# Designing a minibinder for a FAS1-like dehydratase domain

The target is a bacterial FAS1-like dehydratase domain-containing protein.

Target sequence: MNDDIPDAAFKLIGVEKRREYLVTKKDIRRFAQAIGDPNPLYYDEEYAKGTRFKSIVAPPLFGQAFGFEDVPPEQLQLDGSPIEAAIPIPARKLVGGGSVFENFIRFKPGDKIIVQSKITDIYTKQGKRGRLYFIVHETCFYKQMNELAAREVTTFIKRR

Starting binder sequence: MDFDAEVRVIQKGDGYRFEIRFKKPVEFPIPHLRPIGDDEVEVIFLDSFGEAVRVVDAPIEKED

Computed backbone of the complex, before any changes:
Amino acid sequence: MNDDIPDAAFKLIGVEKRREYLVTKKDIRRFAQAIGDPNPLYYDEEYAKGTRFKSIVAPPLFGQAFGFEDVPPEQLQLDGSPIEAAIPIPARKLVGGGSVFENFIRFKPGDKIIVQSKITDIYTKQGKRGRLYFIVHETCFYKQMNELAAREVTTFIKRR
Amino acid sequence: MDFDAEVRVIQKGDGYRFEIRFKKPVEFPIPHLRPIGDDEVEVIFLDSFGEAVRVVDAPIEKED
């Protein structure tokens, strides 16, 4: 019989989005400041030269700073959620269910990153206050096109 | 923001695998890792205003 998930939403599964980002010392510093991490690895180039990395490197979850596409406010959901999670299903509130973050290679200033994301799955479960819609979103971060530096898989949950 | 999360942090060479599952759905906490010595990380969750709403310590598991 008819699924609870509209065909328009199913058509989004597997659709890849791609963009580029240039890693800078300024962005690394600001990210470290925002998370309250004073580790000199993120700020002090001379200190960083003495580490096994031989340079400043970004914090492990730095991909979060540029993993979603910037969009005008009118394209965001009513709750301020990112456009990648804006899917045509009958539910308005968006919350997080969980994530897996993998950092294989640390980002360094000067790295040109290809950010490639897609929705990999959409499914439903019956919740206490109505149907819950689960959206699985994958973002891969490549330093050259074939070198996977990081991956993030996040499960978003939409509900009434 | 009050929430419970199950976290696992596994070190793989110079990198990390971080797994988080919220016991209840939550509004977009942004997780960050701040290593504490060799065998623990501080997992910091930020709200949309950049304020820390939860801080937990988690052991670092080593991948052999």

All structures and outcomes here are computed by a structural model, so they are plausible but untested predictions.

## The binder's second and third strands

With p.Tyr16Ser, p.Glu27Leu and p.Arg34Lys in place, the target is predicted to be engaged worse than by the starting binder, our initial baseline. Binder Ser16 keeps the backbone hydrogen bond to target Asn103 but loses the tyrosine's packing on target Pro60. Leu27 only grazes the target, while Lys34 reproduces the arginine's contacts with target Gly36 and Asp37. The missing ring at position 16 is a plausible cause.

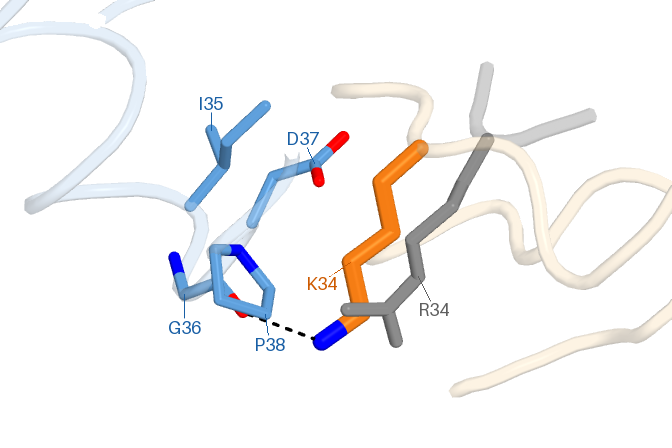
The p.Arg34Lys change beside target Gly36 and Asp37, with the old side chain gray, the new one orange and target residues blue. Throughout, dashed lines are the polar contacts of just the one model drawn; only those that persist from model to model count as bonds in the text.

If p.Phe18Lys, p.Pro25Phe and p.Ile30Lys are made, binding is expected to be far poorer. The model cannot place this variant reliably, so we can reason only from the old contacts. Binder Phe18 rests on target Leu61 and Phe101, a nonpolar patch where a charge would probably be costly. Binder Pro25, which lies against target Val95 and Ile157, may also help shape its loop.

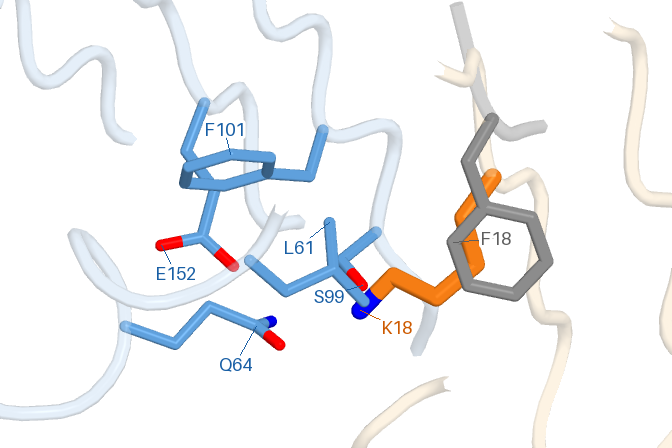
The p.Phe18Lys change near target Leu61 and Phe101.

For predicted binding, p.Phe18Tyr, p.Phe28Tyr and p.Arg34Glu are together detrimental. Again the binder's placement is uncertain. Both tyrosines add hydroxyls where phenylalanine meets a target leucine, Leu61 or Leu94, and binder Glu34 could be repelled by target Asp37. Any of these might contribute.

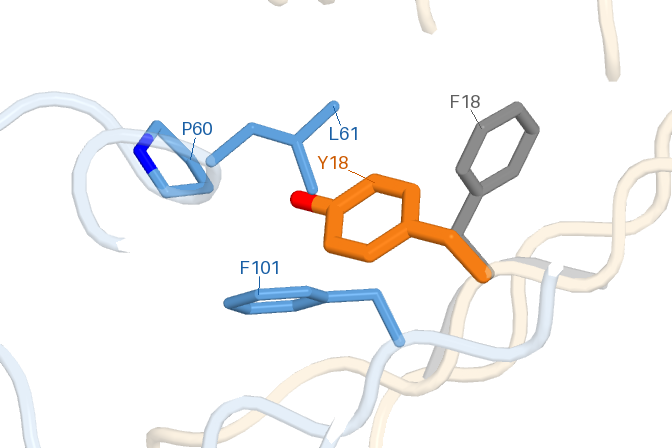
The p.Phe18Tyr change near target Pro60, Leu61 and Phe101.

The variant with p.Pro31Ala and p.His32Pro is predicted to bind less tightly than the baseline. In the binder's third strand, Pro31 packs on target Phe101 and hydrogen-bonds through its backbone to target Gln64, whereas alanine makes no lasting contact. Binder His32 lies against target Phe31 and Ile35, but proline only brushes Ile35 and Gln64. Moving the proline along by one position may distort the strand.

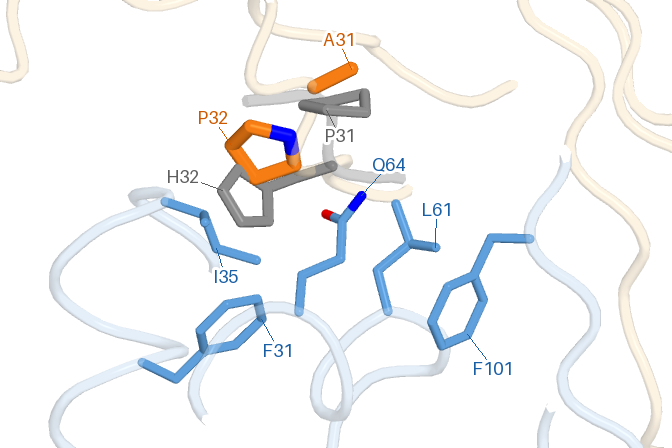
The p.Pro31Ala and p.His32Pro changes near target Phe31, Ile35, Gln64 and Phe101.

## Along the paired strands

Note that p.Asp14Tyr, p.Arg17Leu and p.Ile20Tyr are expected to weaken the complex. No dependable binding geometry emerges. In the baseline, binder Asp14 forms a salt bridge with target Arg52, and binder Arg17 forms one with target Glu102. Neither uncharged replacement can do this. Tyr20 may also be too bulky where the binder's second strand pairs with the target backbone at Ser99.

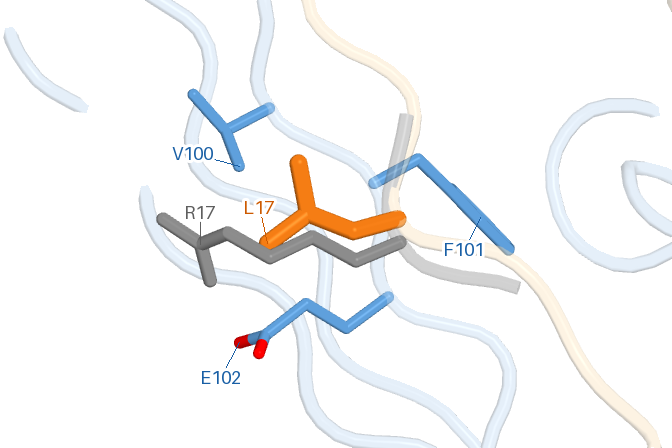
The p.Arg17Leu change near target Val100 and Glu102.

If p.Tyr16Trp and p.Glu27Asp are introduced, binding is predicted to improve. Binder Trp16 retains the packing on target Pro60 and the backbone bond to target Asn103, and its broader ring now packs on Asn103 too. In the binder loop, Glu27 scarcely reaches target Val95, whereas the shorter Asp27 forms a salt bridge with target Lys93. Either could account for the gain, and both enter the baseline.

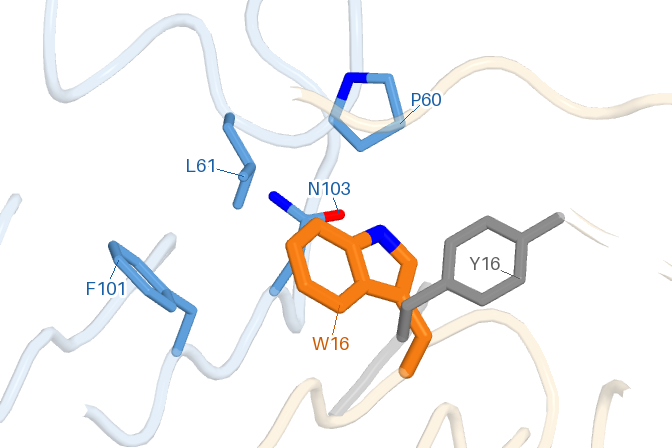
The p.Tyr16Trp change near target Pro60 and Asn103.

With p.Phe28Tyr, p.Ile30Asn and p.Leu46Phe in place, the model has the target engaged worse than by the baseline. Binder Phe28 nestles against target Ser81, Leu94, Val95 and Phe156, but tyrosine holds none of these contacts, perhaps because its hydroxyl does not suit the largely nonpolar site. Asn30 loses a faint touch on target Gln64, and binder Pro31 also disengages. Firmer packing of Phe46 on target Ile35 apparently does not compensate.

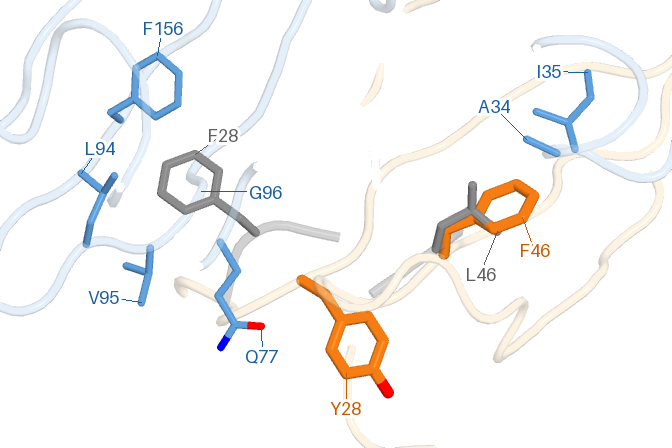
The p.Phe28Tyr and p.Leu46Phe changes near target Ile35, Leu94, Val95 and Phe156.

If p.Phe18Leu and p.Arg21Gln are made, binding is expected to be comparable. Binder Leu18 keeps the packing and backbone bond with target Phe101 but loses target Leu61. Gln21 hydrogen-bonds to the backbone of target Gly97, which the arginine only skims. Gain and loss may cancel, and the baseline stays as it is.

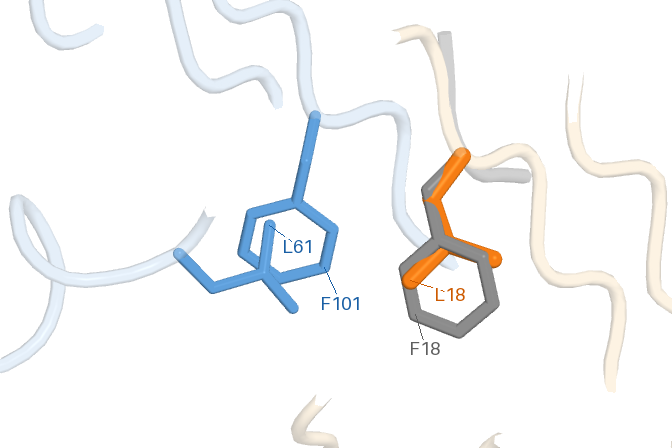
The p.Phe18Leu change near target Leu61 and Phe101.

As far as modelled binding goes, p.Ile20Val, p.Phe22Tyr and p.Arg34Lys are beneficial. Binder Val20 keeps the backbone bond to target Ser99 and adds packing there. Tyr22 stays bonded to the backbone of target Gly97 and covers Gly97 and Gly98, though no longer Gly96. Glycines leave a flat surface that can suit a ring. Lys34 preserves the arginine's contacts. These small differences do not clearly explain the gain, and all three changes are carried forward.

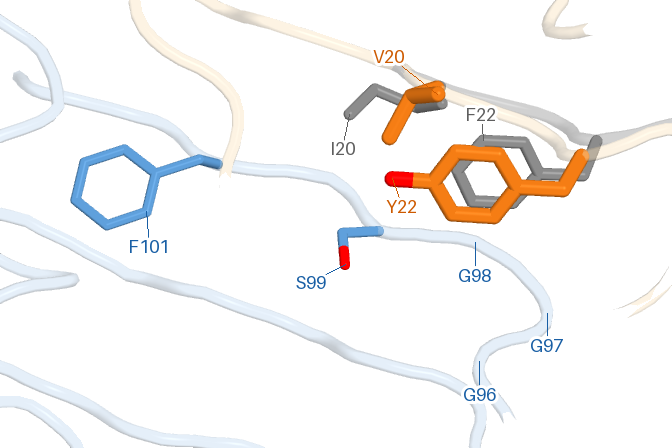
The p.Ile20Val and p.Phe22Tyr changes along target Gly96 to Ser99.

## The surface around target Leu61 and Phe101

The variant with p.Phe18Leu, p.His32Thr and p.Val56Ile is predicted to bind more tightly than the baseline. Binder Phe18 at this stage packs only on target Leu61, while leucine reaches both Leu61 and Phe101. Thr32, whose branched side chain suits a strand, keeps the histidine's packing on target Phe31 and Ile35. Position 56 makes no persistent target contact with either side chain. All three join the baseline. Since leucine was part of a neutral variant earlier, any benefit from it may depend on its neighbours.

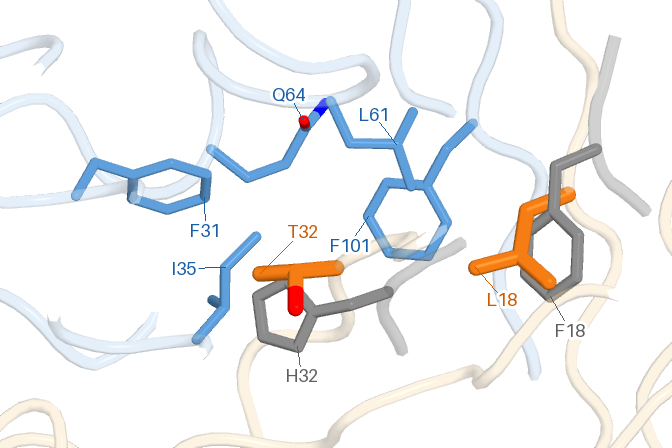
The p.Phe18Leu and p.His32Thr changes near target Phe31, Ile35, Leu61 and Phe101.

Note that p.Arg21Gln and p.Ile30Thr are expected to leave the complex about as stable as before. Binder Gln21, like the arginine, only skims target Gly97 and Gly98, and Thr30 packs on target Gln64 just as isoleucine does. Both positions seem to have some latitude, and neither change is kept.

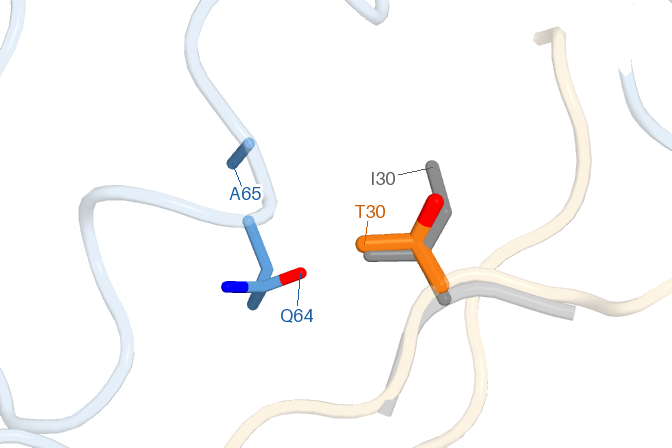
The p.Ile30Thr change near target Gln64.

If p.Arg17Lys, p.Leu18Met and p.Ile30Val are introduced, binding is predicted to weaken. Binder Met18 and Val30 keep their predecessors' contacts. Lys17 still packs on target Val100 and Glu102 but loses the salt bridge to Glu102. That loss is the most evident explanation, and suggests that arginine's reach and broad charged group matter as well as its charge.

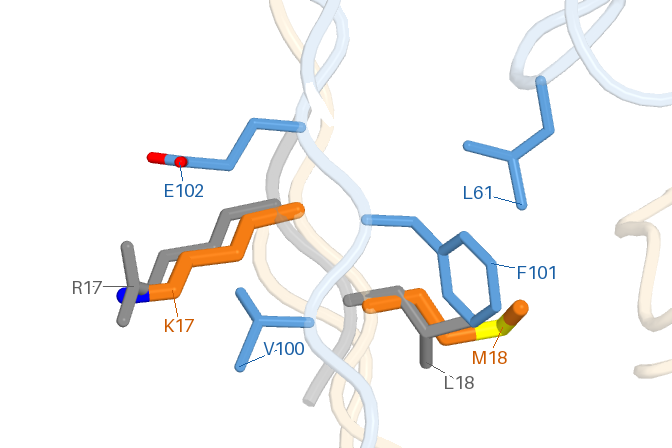
The p.Arg17Lys and p.Leu18Met changes near target Leu61, Phe101 and Glu102.

## Around target Pro60

With p.Trp16Leu and p.Leu33Tyr in place, the target is predicted to be engaged far worse than by the baseline. Binder Leu16 keeps the backbone bond to target Asn103 but no longer covers target Pro60, and binder Asp14 slips off target Phe53. Tyr33 packs on target Pro60 and Leu61 as leucine does, although its bulk could strain the fit. Rings stack well on proline, so losing the tryptophan is a likely contributor.

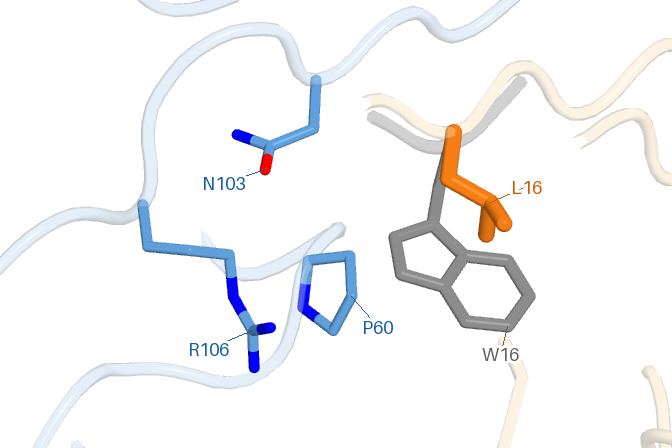
The p.Trp16Leu change near target Pro60 and Asn103.

If p.Trp16Val, p.Leu33Ile and p.Lys34His are made, binding is expected to be poorer. Binder Val16 and Ile33 keep the same target partners, including Pro60, so merely touching that proline seems insufficient. His34 trades the hydrogen bond to the backbone of target Gly36 for one to target Asp37. Elsewhere, binder Leu18 loses target Leu61, and the cause cannot be pinned on one change.

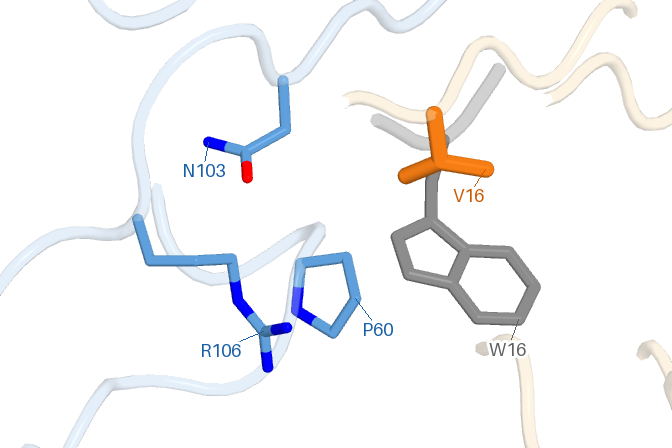
The p.Trp16Val change near target Pro60 and Asn103.

For computed binding, p.Trp16Tyr, p.Leu18Phe and p.Val20Ile are strongly detrimental. Each restores a starting residue. Binder Tyr16 still packs on target Pro60 and Phe18 on target Leu61 and Phe101, while Ile20 packs on target Ser99 instead of Phe101. The backbone pairing survives, so the contacts explain little of so large a drop. These neighbours on one face of the strand may fit best as a set.

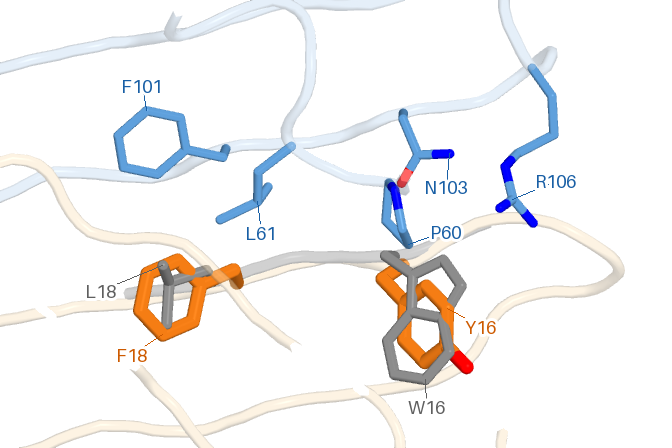
The p.Trp16Tyr and p.Leu18Phe changes near target Pro60, Leu61, Phe101 and Asn103.

The variant with p.Pro31Leu, p.Leu33Arg and p.Leu46Tyr is predicted to bind far less tightly than the baseline. Binder Leu31 keeps the packing on target Phe101 and adds a backbone bond to target Gln64, and Tyr46 bonds to the backbone of target Ile35. Arg33, however, brings a charge to a nonpolar patch and loses target Leu61. The salt bridges of binder Asp14 and Arg17 also disappear, suggesting a wider disturbance.

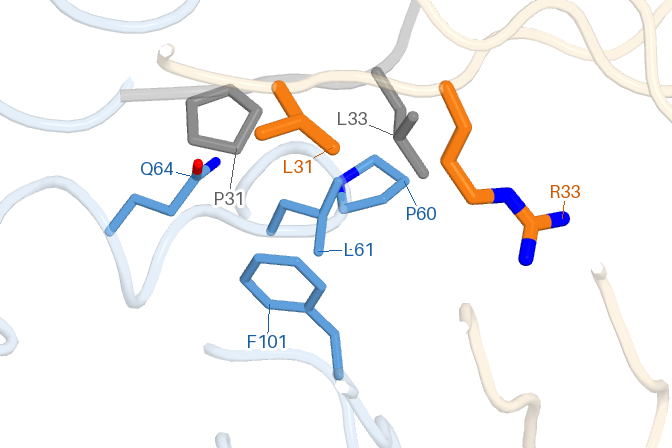
The p.Pro31Leu and p.Leu33Arg changes near target Pro60, Leu61, Gln64 and Phe101.

## The target's edge strand and the Gly36 loop

Note that p.Gly15Met, p.Val20Gln and p.Phe49Gln are expected to weaken the complex. Binder Met15 gains packing on target Phe104, and position 49 has no stable target contact before or after. Gln20 adds a hydrogen bond to target Ser99 but gives up valine's packing on target Phe101, which binder Leu18 and Pro31 also lose. The polar gains probably do not repay the uncovering of that ring.

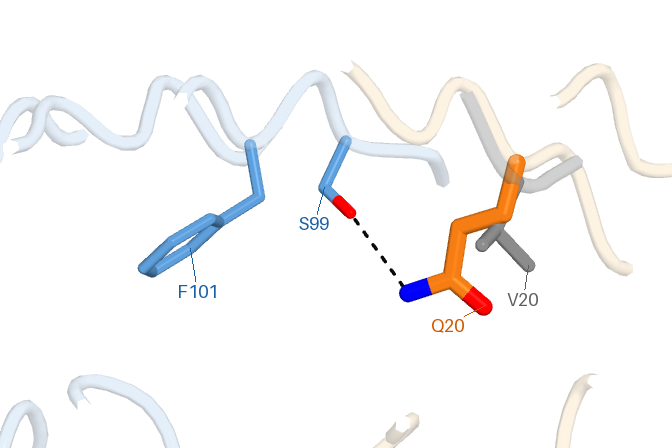
The p.Val20Gln change near target Ser99 and Phe101.

If p.Leu18Phe, p.Tyr22Phe and p.Lys34Arg are introduced, binding is predicted to weaken greatly. Binder Phe22 gains packing on target Gly97 and Gly98, and Arg34 adds a bond to the backbone of target Ile35. Yet Phe18 stops packing on target Phe101, and binder Phe28, Ile30 and Thr32 lose target Leu94, Gln64 and Phe31, respectively. Both variants that restore Phe18 fare far worse, which points toward leucine here without isolating its effect.

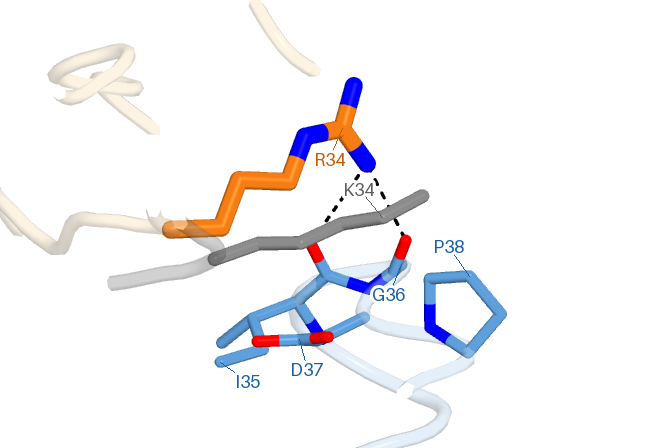
The p.Lys34Arg change near target Ile35, Gly36 and Asp37.

## What the target wants from a binder

The best design carries p.Tyr16Trp, p.Phe18Leu, p.Ile20Val, p.Phe22Tyr, p.Glu27Asp, p.His32Thr, p.Arg34Lys and p.Val56Ile. It is predicted to bind far better than the starting binder, and its interface is modelled with confidence.

Final binder sequence: MDFDAEVRVIQKGDGWRLEVRYKKPVDFPIPTLKPIGDDEVEVIFLDSFGEAVRVIDAPIEKED

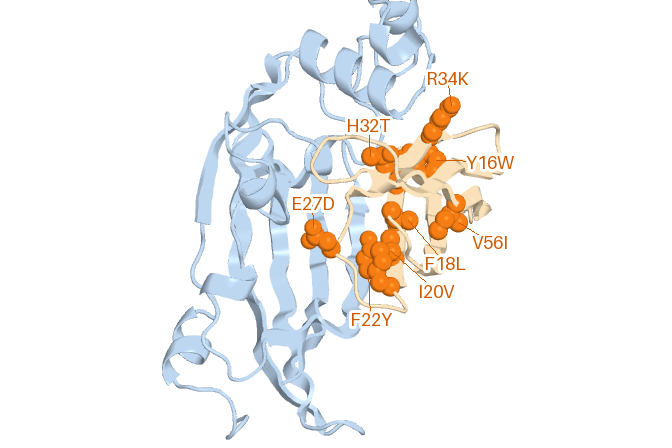
The whole final complex, with the target pale blue, the binder pale orange and side chains that differ from the start as orange spheres.

The predictions favor a binder strand whose positions 16, 18, 20 and 22 pair with the backbone of target Asn103, Phe101, Ser99 and Gly97. Its preferred side chains are a broad tryptophan at 16 over target Pro60, compact nonpolar leucine and valine at 18 and 20 against target Phe101, and tyrosine at 22. Because changes come in groups, these preferences are best read as a combination.

Around that strand, the predictions favor binder Phe28 against target Leu94 and Phe156, Pro31 on target Phe101, Thr32 on target Phe31 and Ile35, and Leu33 on target Pro60 and Leu61. Charge is favored at the margins, with binder Asp14 facing target Arg52, Arg17 facing target Glu102, and Lys34 beside target Gly36 and Asp37. Binder positions 21 and 30 appear more forgiving.

The predictions argue against shrinking binder position 16, putting charged or polar groups at 18, 20, 28 or 33, shifting the proline from 31 to 32, and giving up the salt bridges at 14 and 17. An extra hydrogen bond seldom appears to make up for lost nonpolar packing.